Mutating a minibinder against CheD

The starting design is a helical minibinder of 91 residues, docked against the probable chemoreceptor glutamine deamidase CheD from Sulfuricurvum. All structures and outcomes here come from computation, not measurement.

Target sequence: MNTKKYIHVGEFYIGIKPTEVCTILGSCVSVCLYDRLERIGGMNHYLIPLWNGKGLQSPKYGNIAIHRLIEGMINIGCRIENLEAKIFGGGNVIDTVSQEAMMVGRKNIVIAQEVLGEYRIPVTARDVGGARGRRIMLESQTGRVLLNYINEER

Starting binder: MTDDDDRPLLRRLAGGRSRRSAAALVAFLRRRAGGVPGVRAILEAAEEALEADEPPEARALLVQQLFELLVGPDPEIFSPEDREELRRIAR

Structure prediction before any mutation:
């Protein structure tokens, strides 16, 4: 019997037991991590690419969110060398959004690639950018991610 | 079609230029969705952008959060009265 979990921006969840972890992404990005040997998957959801040193650190910042997801995976028994990653989101889902908003989505994608690269975690799949919203579901024990697009062009 | 009210509304909120309307949107989301996990952290980021005199960045964050709430797991999160208040803010 699979537990179902929905995560919002700034949250992450690591599936110690079989879990279907769901989220919805506009310009936000989710990184999904999976340890094939431990059979443990985790997912985050962030909107802001970088903590700039001002205020408190928070998982809403991409660099913090990804670092904490990795640390969480390690804390429950995963090893960095066994992790693989998938990246989703970063779309421009509101067509009147300014150039600043478009750059936020792109920067959220870039920060995921940069942080995962620093940890030497391979990105094995991604579905990023474009103009569509995404609903994703991570199967924590297998690392599979199911994806449905929300914002279809009419 | 009432479904289309949200799409034009999101577009207007995203395109607004007023610092005051961005601050009003922060207040609205804090009151109506502040209990939803993660929302307060996004509101803090939007407030930081407003303090840095970057209303377009604040609005992009707020409208993105609003998008995710509207399509999220709680279909009743915003009442018709809430949407009317959002329209006043978009004005």
């Amino acid at each position: 019997m699979n537990t179902k979990k929905y995560i919002h921006v700034g949250e992450f969840y690591i599936g110690i037991k079989p879990t279907e972890v769901c989220t919805i992404l506009g310009s936000c990005v989710s990184v999904c991590l999976y340890d094939r040997l431990e059979r443990i998957g985790g997912m985050n959801h962030y909107l802001i690419p970088l903590w700039n040193g001002k205020g408190l650190q928070s998982p809403k910042y991409g660099n913090i969110a990804i670092h904490r997801l990795i640390e969480g995976m390690i804390n429950i028994g995963c090893r960095i060398e066994n992790l693989e990653a998938k990246i989703f989101g970063g779309g421009n889902v509101i067509d009147t959004v300014s150039q600043e908003a478009m750059m936020v989505g792109r920067k959220n994608i870039v920060i995921a690639q940069e942080v995962l690269g620093e940890y030497r975690i391979p990105v094995t799949a991604r579905d990023v950018g474009g103009a569509r919203g995404r609903r994703i579901m991570l199967e924590s024990q297998t690392g599979r991610v199911l994806l449905n697009y929300i914002n279809e062009e009419r | 079609m009432t479904d289309d009210d949200d799409r034009p509304l999101l577009r207007r909120l995203a395109g607004g230029r007023s610092r005051r309307s961005a601050a009003a949107l922060v207040a609205f989301l804090r009151r109506r969705a502040g209990g939803v996990p993660g929302v307060r952290a996004i509101l803090e980021a939007a407030e930081e952008a407003l303090e840095a005199d970057e209303p377009p960045e604040a609005r992009a964050l707020l409208v993105q959060q609003l998008f995710e709430l509207l399509v999220g797991p709680d279909p009743e999160i915003f009442s018709p009265e809430d949407r009317e208040e959002l329209r006043r803010i978009a004005r």

The binder's fourth helix makes most of the contacts. Its Gln64 hydrogen-bonds to target Ser27, its Phe67 rests on target Gly26 and Val93, and its Glu68 hydrogen-bonds to target His45 and the Gly26 backbone. From the first helix, Leu10 meets target Ile94 and Arg11 pairs with target Asp95. Each variant is compared with the reference, the best design so far, which is initially this one.

A45E with V71A is predicted to strengthen binding. Binder Ala45 only grazes target Ile48 and Lys60, whereas glutamate reaches far enough to form a salt bridge with Lys60 and a hydrogen bond with target Tyr61, a plausible source of the gain. Position 71 stays at the fringe as either residue. Both mutations are kept.

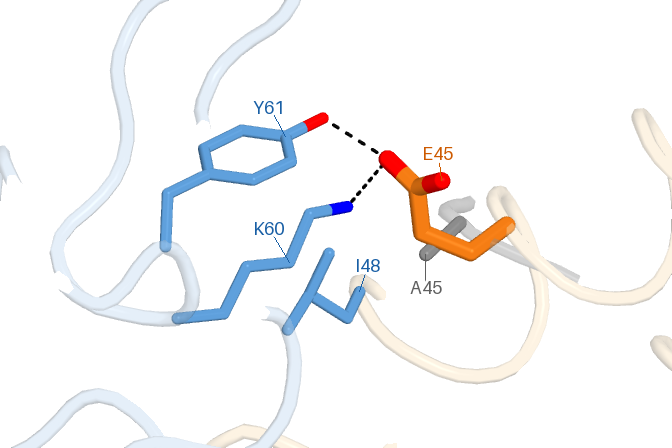
A45E beside target Ile48, Lys60 and Tyr61, with the old side chain gray, the new one orange and the target's residues blue. Dashes in these pictures mark polar contacts in a single prediction; the text goes by what most predictions agree on, which may be fewer bonds.

Relative to the reference, R7E, L10F, E45P and F67S seem to strongly disfavor the modelled complex. The binder cannot be placed reliably, so its new contacts are unknown. Serine lacks the ring that covers target Gly26 and Val93, and proline tends to disrupt a helix, but any of the mutations could contribute.

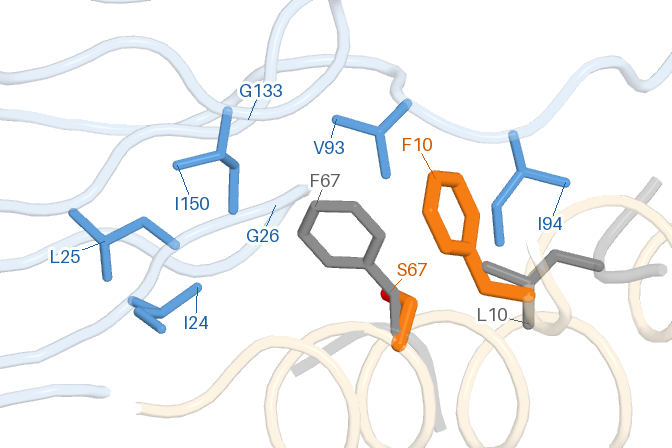
F67S and L10F near target Gly26, Val93, Ile94 and Ile150.

Carrying E45Y, Q65F and E68M, the design is expected to be a weaker binder than the reference. Binder Tyr45 lies against target Ile48 and Tyr61 but has no salt bridge to Lys60. Binder Met68 touches target Val9 and His45 without glutamate's hydrogen bonds, and Phe65 finds no lasting partner. The added nonpolar contact apparently does not repay the lost polar bonds.

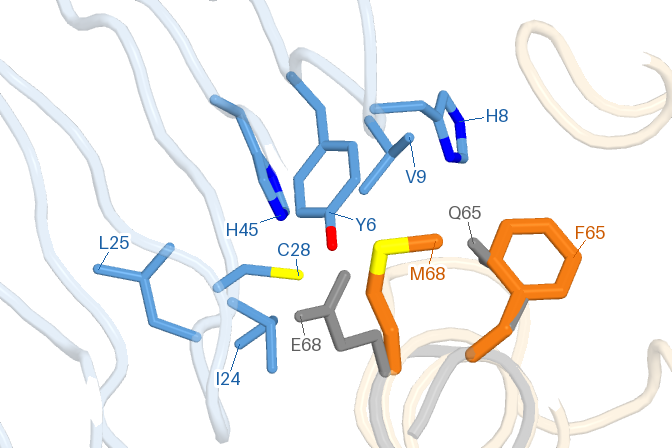
E68M and Q65F near target Val9, Ile24, Cys28 and His45.

The L10M, V36T and Q64M variant is predicted to bind far less tightly than the reference. No dependable pose emerges. Methionine cannot reproduce the hydrogen bond from binder Gln64 to target Ser27, which may matter, though the residues touching target Ile94 and His8 change too.

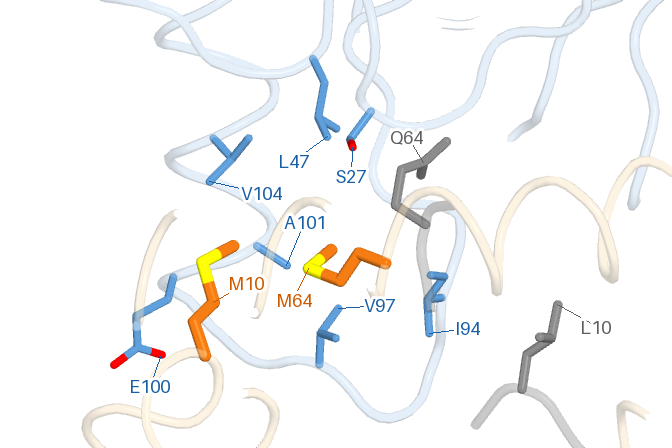
Q64M and L10M near target Ser27, Leu47 and Ile94.

With R11M and E68D, predicted binding deteriorates sharply, and the docking is again uncertain. Methionine gives up the salt bridge to target Asp95. Aspartate keeps the charge of binder Glu68 but is one carbon shorter, perhaps too short to bridge target Gly26 and His45.

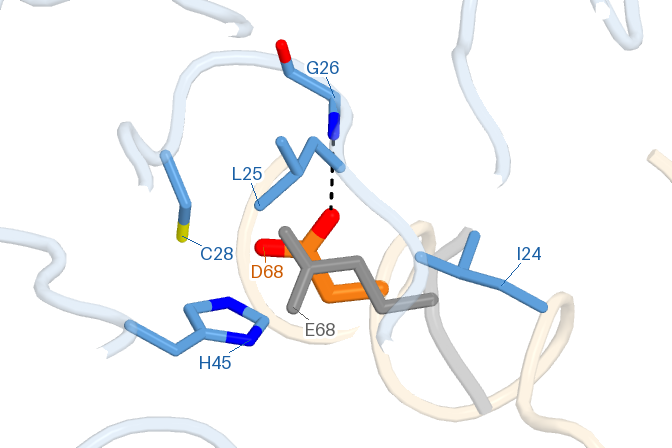
E68D near target Gly26, Cys28 and His45.

Following T2N and F67W, the target is expected to be bound better than by the reference. Binder Trp67 keeps phenylalanine's contacts with target Gly26, Val93, Gly133 and Ile150 and extends to Ile24, Leu25 and Ile94. Glycines leave room for a flat ring, and the larger indole probably covers this nonpolar patch more fully. Binder position 2 has no stable contact before or after, while binder Glu44 gains a salt bridge with target Lys60. This variant becomes the reference.

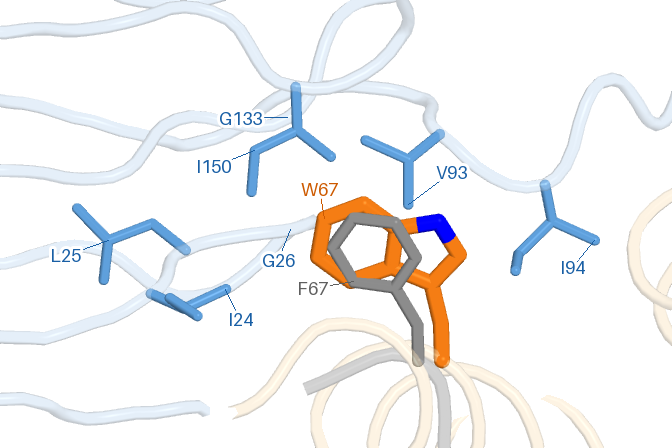
F67W among target Ile24, Leu25, Gly26, Val93, Ile94, Gly133 and Ile150.

R7E, E68Q and A71V together greatly weaken modelled binding, leaving no trustworthy pose. Glutamine has glutamate's shape without its charge, so it may be a poorer partner for target His45. Binder positions 7 and 71 only skim the target in the reference, although the charge reversal at 7 could also play a part.

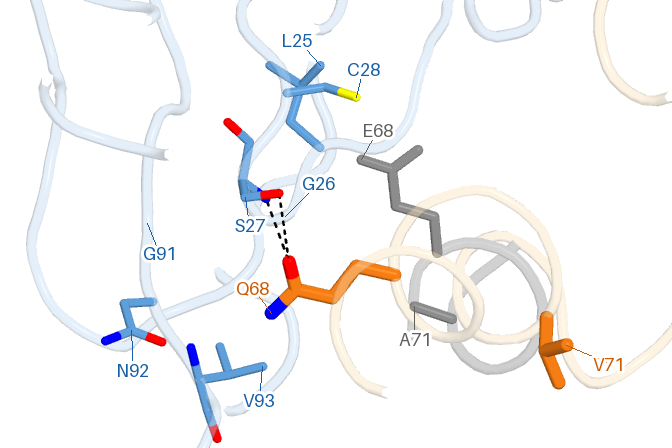
E68Q and A71V, shown with target Leu25, Gly26, Ser27, Cys28 and Val93.

Against the reference, A49Y and E68L seem to disfavor the predicted complex. Binder position 49 has no consistent partner as alanine or tyrosine. Binder Leu68 settles against target Ile24 and Leu25 but cannot hydrogen-bond to His45, the likelier cause of the decline. The bridge from binder Glu44 to target Lys60 also disappears.

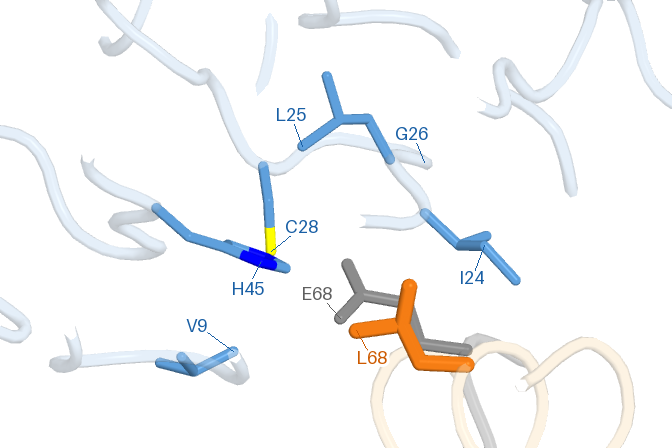
E68L near target Ile24, Leu25, Cys28 and His45.

With A49Y, P56R and E57L, the design is computed to be a stronger binder than the reference. Binder Tyr49 this time hydrogen-bonds to the backbone of target Leu50. Binder Arg56 adds a salt bridge to target Glu100, which proline merely touches, and Leu57 leans on that same residue in place of a like-charged glutamate. Better charge matching is a reasonable explanation, though no mutation is tested alone. All three are carried forward.

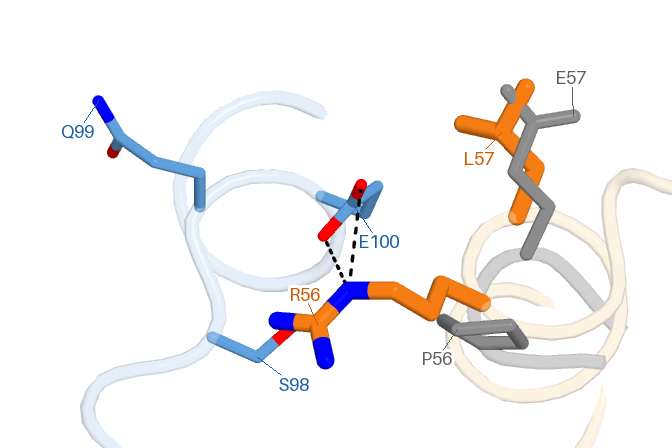
P56R and E57L beside target Ser98, Gln99 and Glu100.

The E45A, Q64D, P75A and I77V variant is predicted to bind more tightly than the reference. Binder Asp64 keeps glutamine's hydrogen bond to target Ser27 and adds one to its backbone, as suits a short carboxylate facing a loop. Restoring binder Ala45 gives up the polar bonds to target Lys60 and Tyr61, but the pose shifts: binder Ala41 meets Lys60, Glu48 bonds to Tyr61, and Tyr49 reaches target Ile48. Binder positions 75 and 77 stay off the interface. The whole set enters the reference.

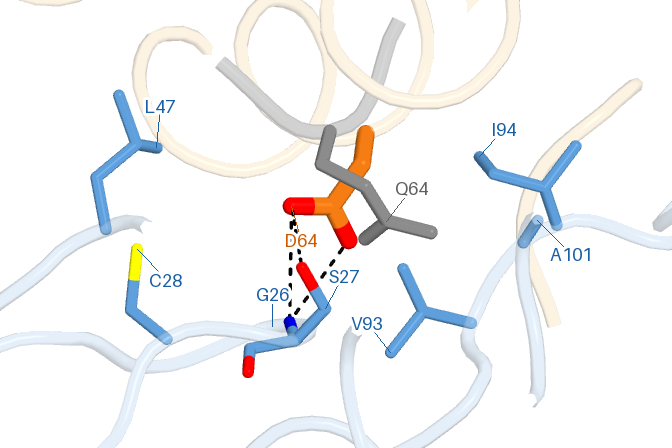
Q64D near target Gly26, Ser27, Cys28 and Leu47.

For A60Y, E68F and G72Y, computed binding falls steeply. The rings all find partners: binder Tyr60 spreads from target Ala101 to Ser27, Ile94 and Val104, while Phe68 and Tyr72 reach target Tyr6. Yet the hydrogen bonds from position 68 to target Gly26 and His45 vanish, as does one from binder Asp74 to target His8. Extra bulk seems a poor substitute for them.

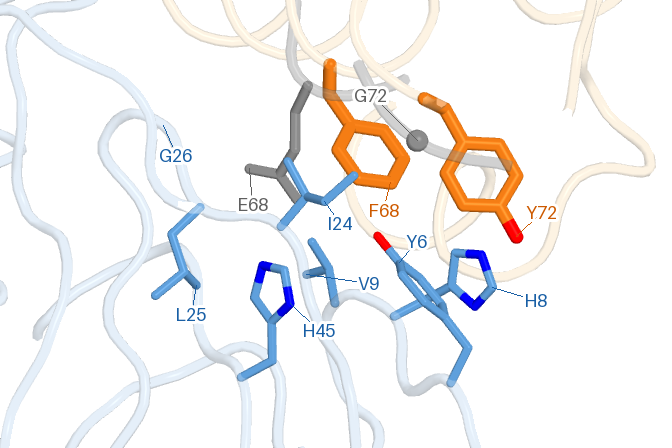
E68F and G72Y near target Tyr6, His8, Ile24, Gly26 and His45.

After L57H and A60L, the target is expected to be bound about as well as by the reference. Binder His57 touches target Glu100 as leucine does. Binder Leu60 adds Glu100 to alanine's contact with target Ala101, while binder Tyr49 leaves target Ile48. This edge appears tolerant, and the reference stands.

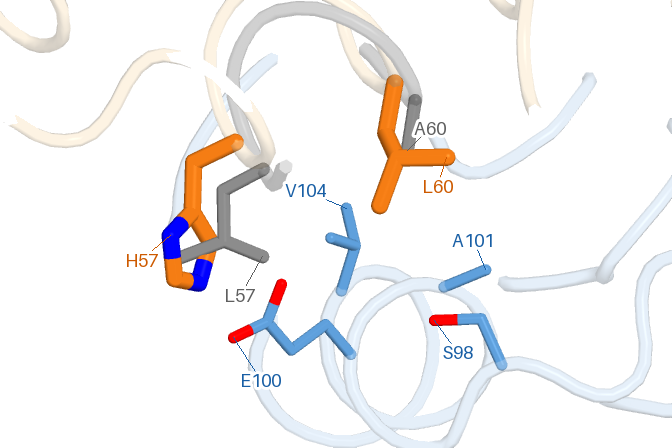
A60L and L57H near target Glu100, Ala101 and Val104.

Q65L with R91Q is predicted to weaken binding. Binder Gln65 rests on target Leu47, whereas leucine only brushes target Val9. Binder Gln91 gains a backbone hydrogen bond to target Asp95, but binder Ala41, Glu44 and Glu48 lose interactions with target Lys60 and Tyr61. The local changes do not explain those distant losses.

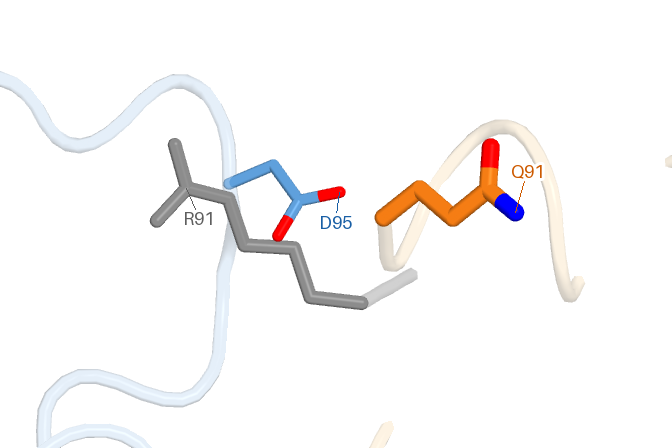
R91Q beside target Asp95, with the old binder laid onto the new pose.

Compared with the reference, E48L and E68L seem to strongly disfavor the modelled complex. Binder Leu48 loses glutamate's salt bridge to target Lys60 and hydrogen bond to Tyr61. Binder Leu68 still touches target Ile24 but cannot bond to Gly26 or His45. The pose moves and binder Glu44 also parts from Lys60, consistent with releasing polar anchors on separate helices.

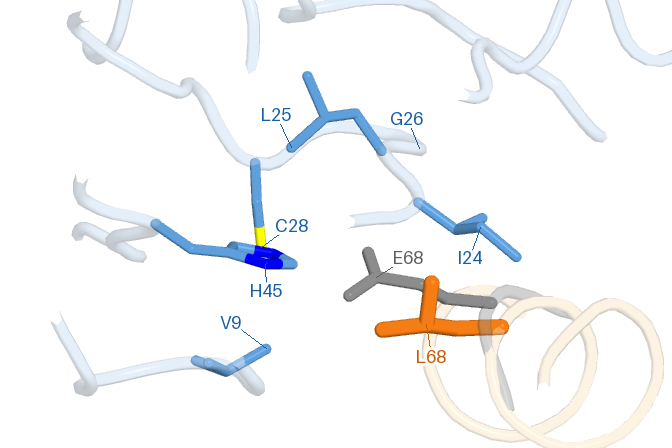
E68L near target Ile24, Gly26 and His45.

Bearing P37F, I42A, E44Q and Y49H, the design is predicted to be a weaker binder than the reference. Binder Phe37 adds target Glu11 to proline's contact with His8, but the other mutations give up contacts: Ala42 falls short of target Val9, neutral Gln44 leaves Lys60, and His49 leaves Ile48. Binder Glu48 loses its salt bridge too, so the third helix presumably holds less well.

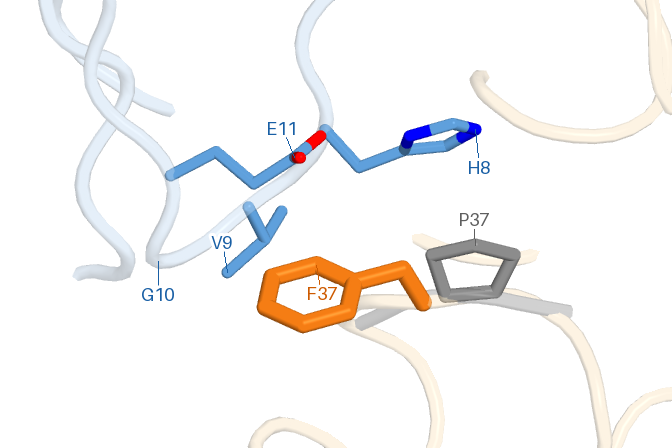
P37F near target His8, Val9, Gly10 and Glu11.

The I42A, L61S, I89V and R91K variant is expected to bind less tightly than the reference. Binder Ile42 and Leu61 cover target Val9 and Leu47 respectively, and their smaller replacements only graze Leu47. Binder position 89 remains off the interface. Backbone hydrogen bonds from binder Lys91 to target Asp95 and Thr96 apparently cannot offset the lost hydrophobic contact.

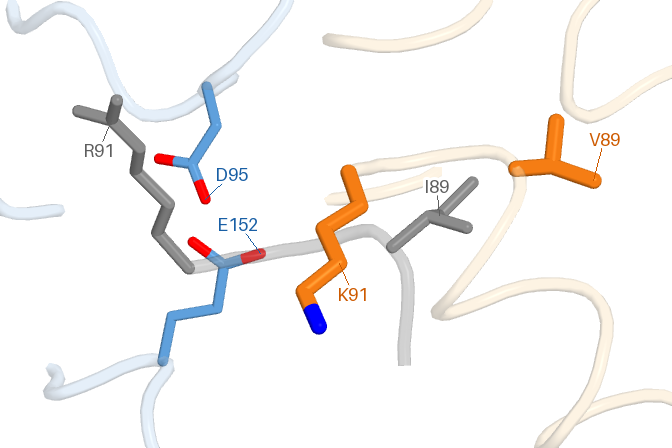
R91K and I89V with target Asp95 and Glu152, the old binder laid onto the new pose.

The best design overall is the reference established by E45A, Q64D, P75A and I77V. It differs from the start by T2N, A49Y, P56R, E57L, Q64D, F67W, V71A, P75A and I77V, and is predicted to bind far better, with a confidently modelled interface.

Final binder: MNDDDDRPLLRRLAGGRSRRSAAALVAFLRRRAGGVPGVRAILEAAEEYLEADEPRLARALLVDQLWELLAGPDAEVFSPEDREELRRIAR

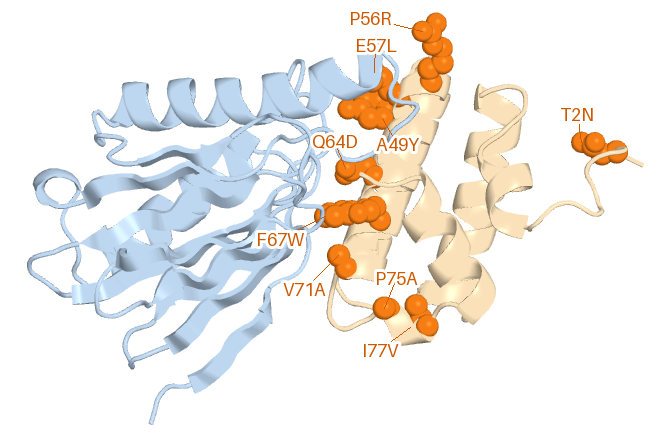
The final complex, with the target pale blue, the binder pale orange and side chains that differ from the start as orange spheres.

The predictions favor a binder whose fourth helix grips the target's Gly26 and Ser27 loop, with aspartate at 64 for Ser27, tryptophan at 67 for the neighboring nonpolar patch, and glutamate at 68 for Gly26 and His45. Every variant replacing binder Glu68 fares worse, even with aspartate or glutamine, although each carries other mutations as well.

Around this core, they favor binder glutamates at 44 and 48 facing target Lys60 and Tyr61, with alanine sufficient at 45. Arginine at 56 and an uncharged residue at 57 suit target Glu100, while Ile42, Tyr49, Leu61 and Gln65 supply contact with target Val9, Ile48 and Leu47. They argue against shrinking those side chains, neutralizing the partners of Lys60, or trading the central hydrogen bonds for hydrophobic bulk.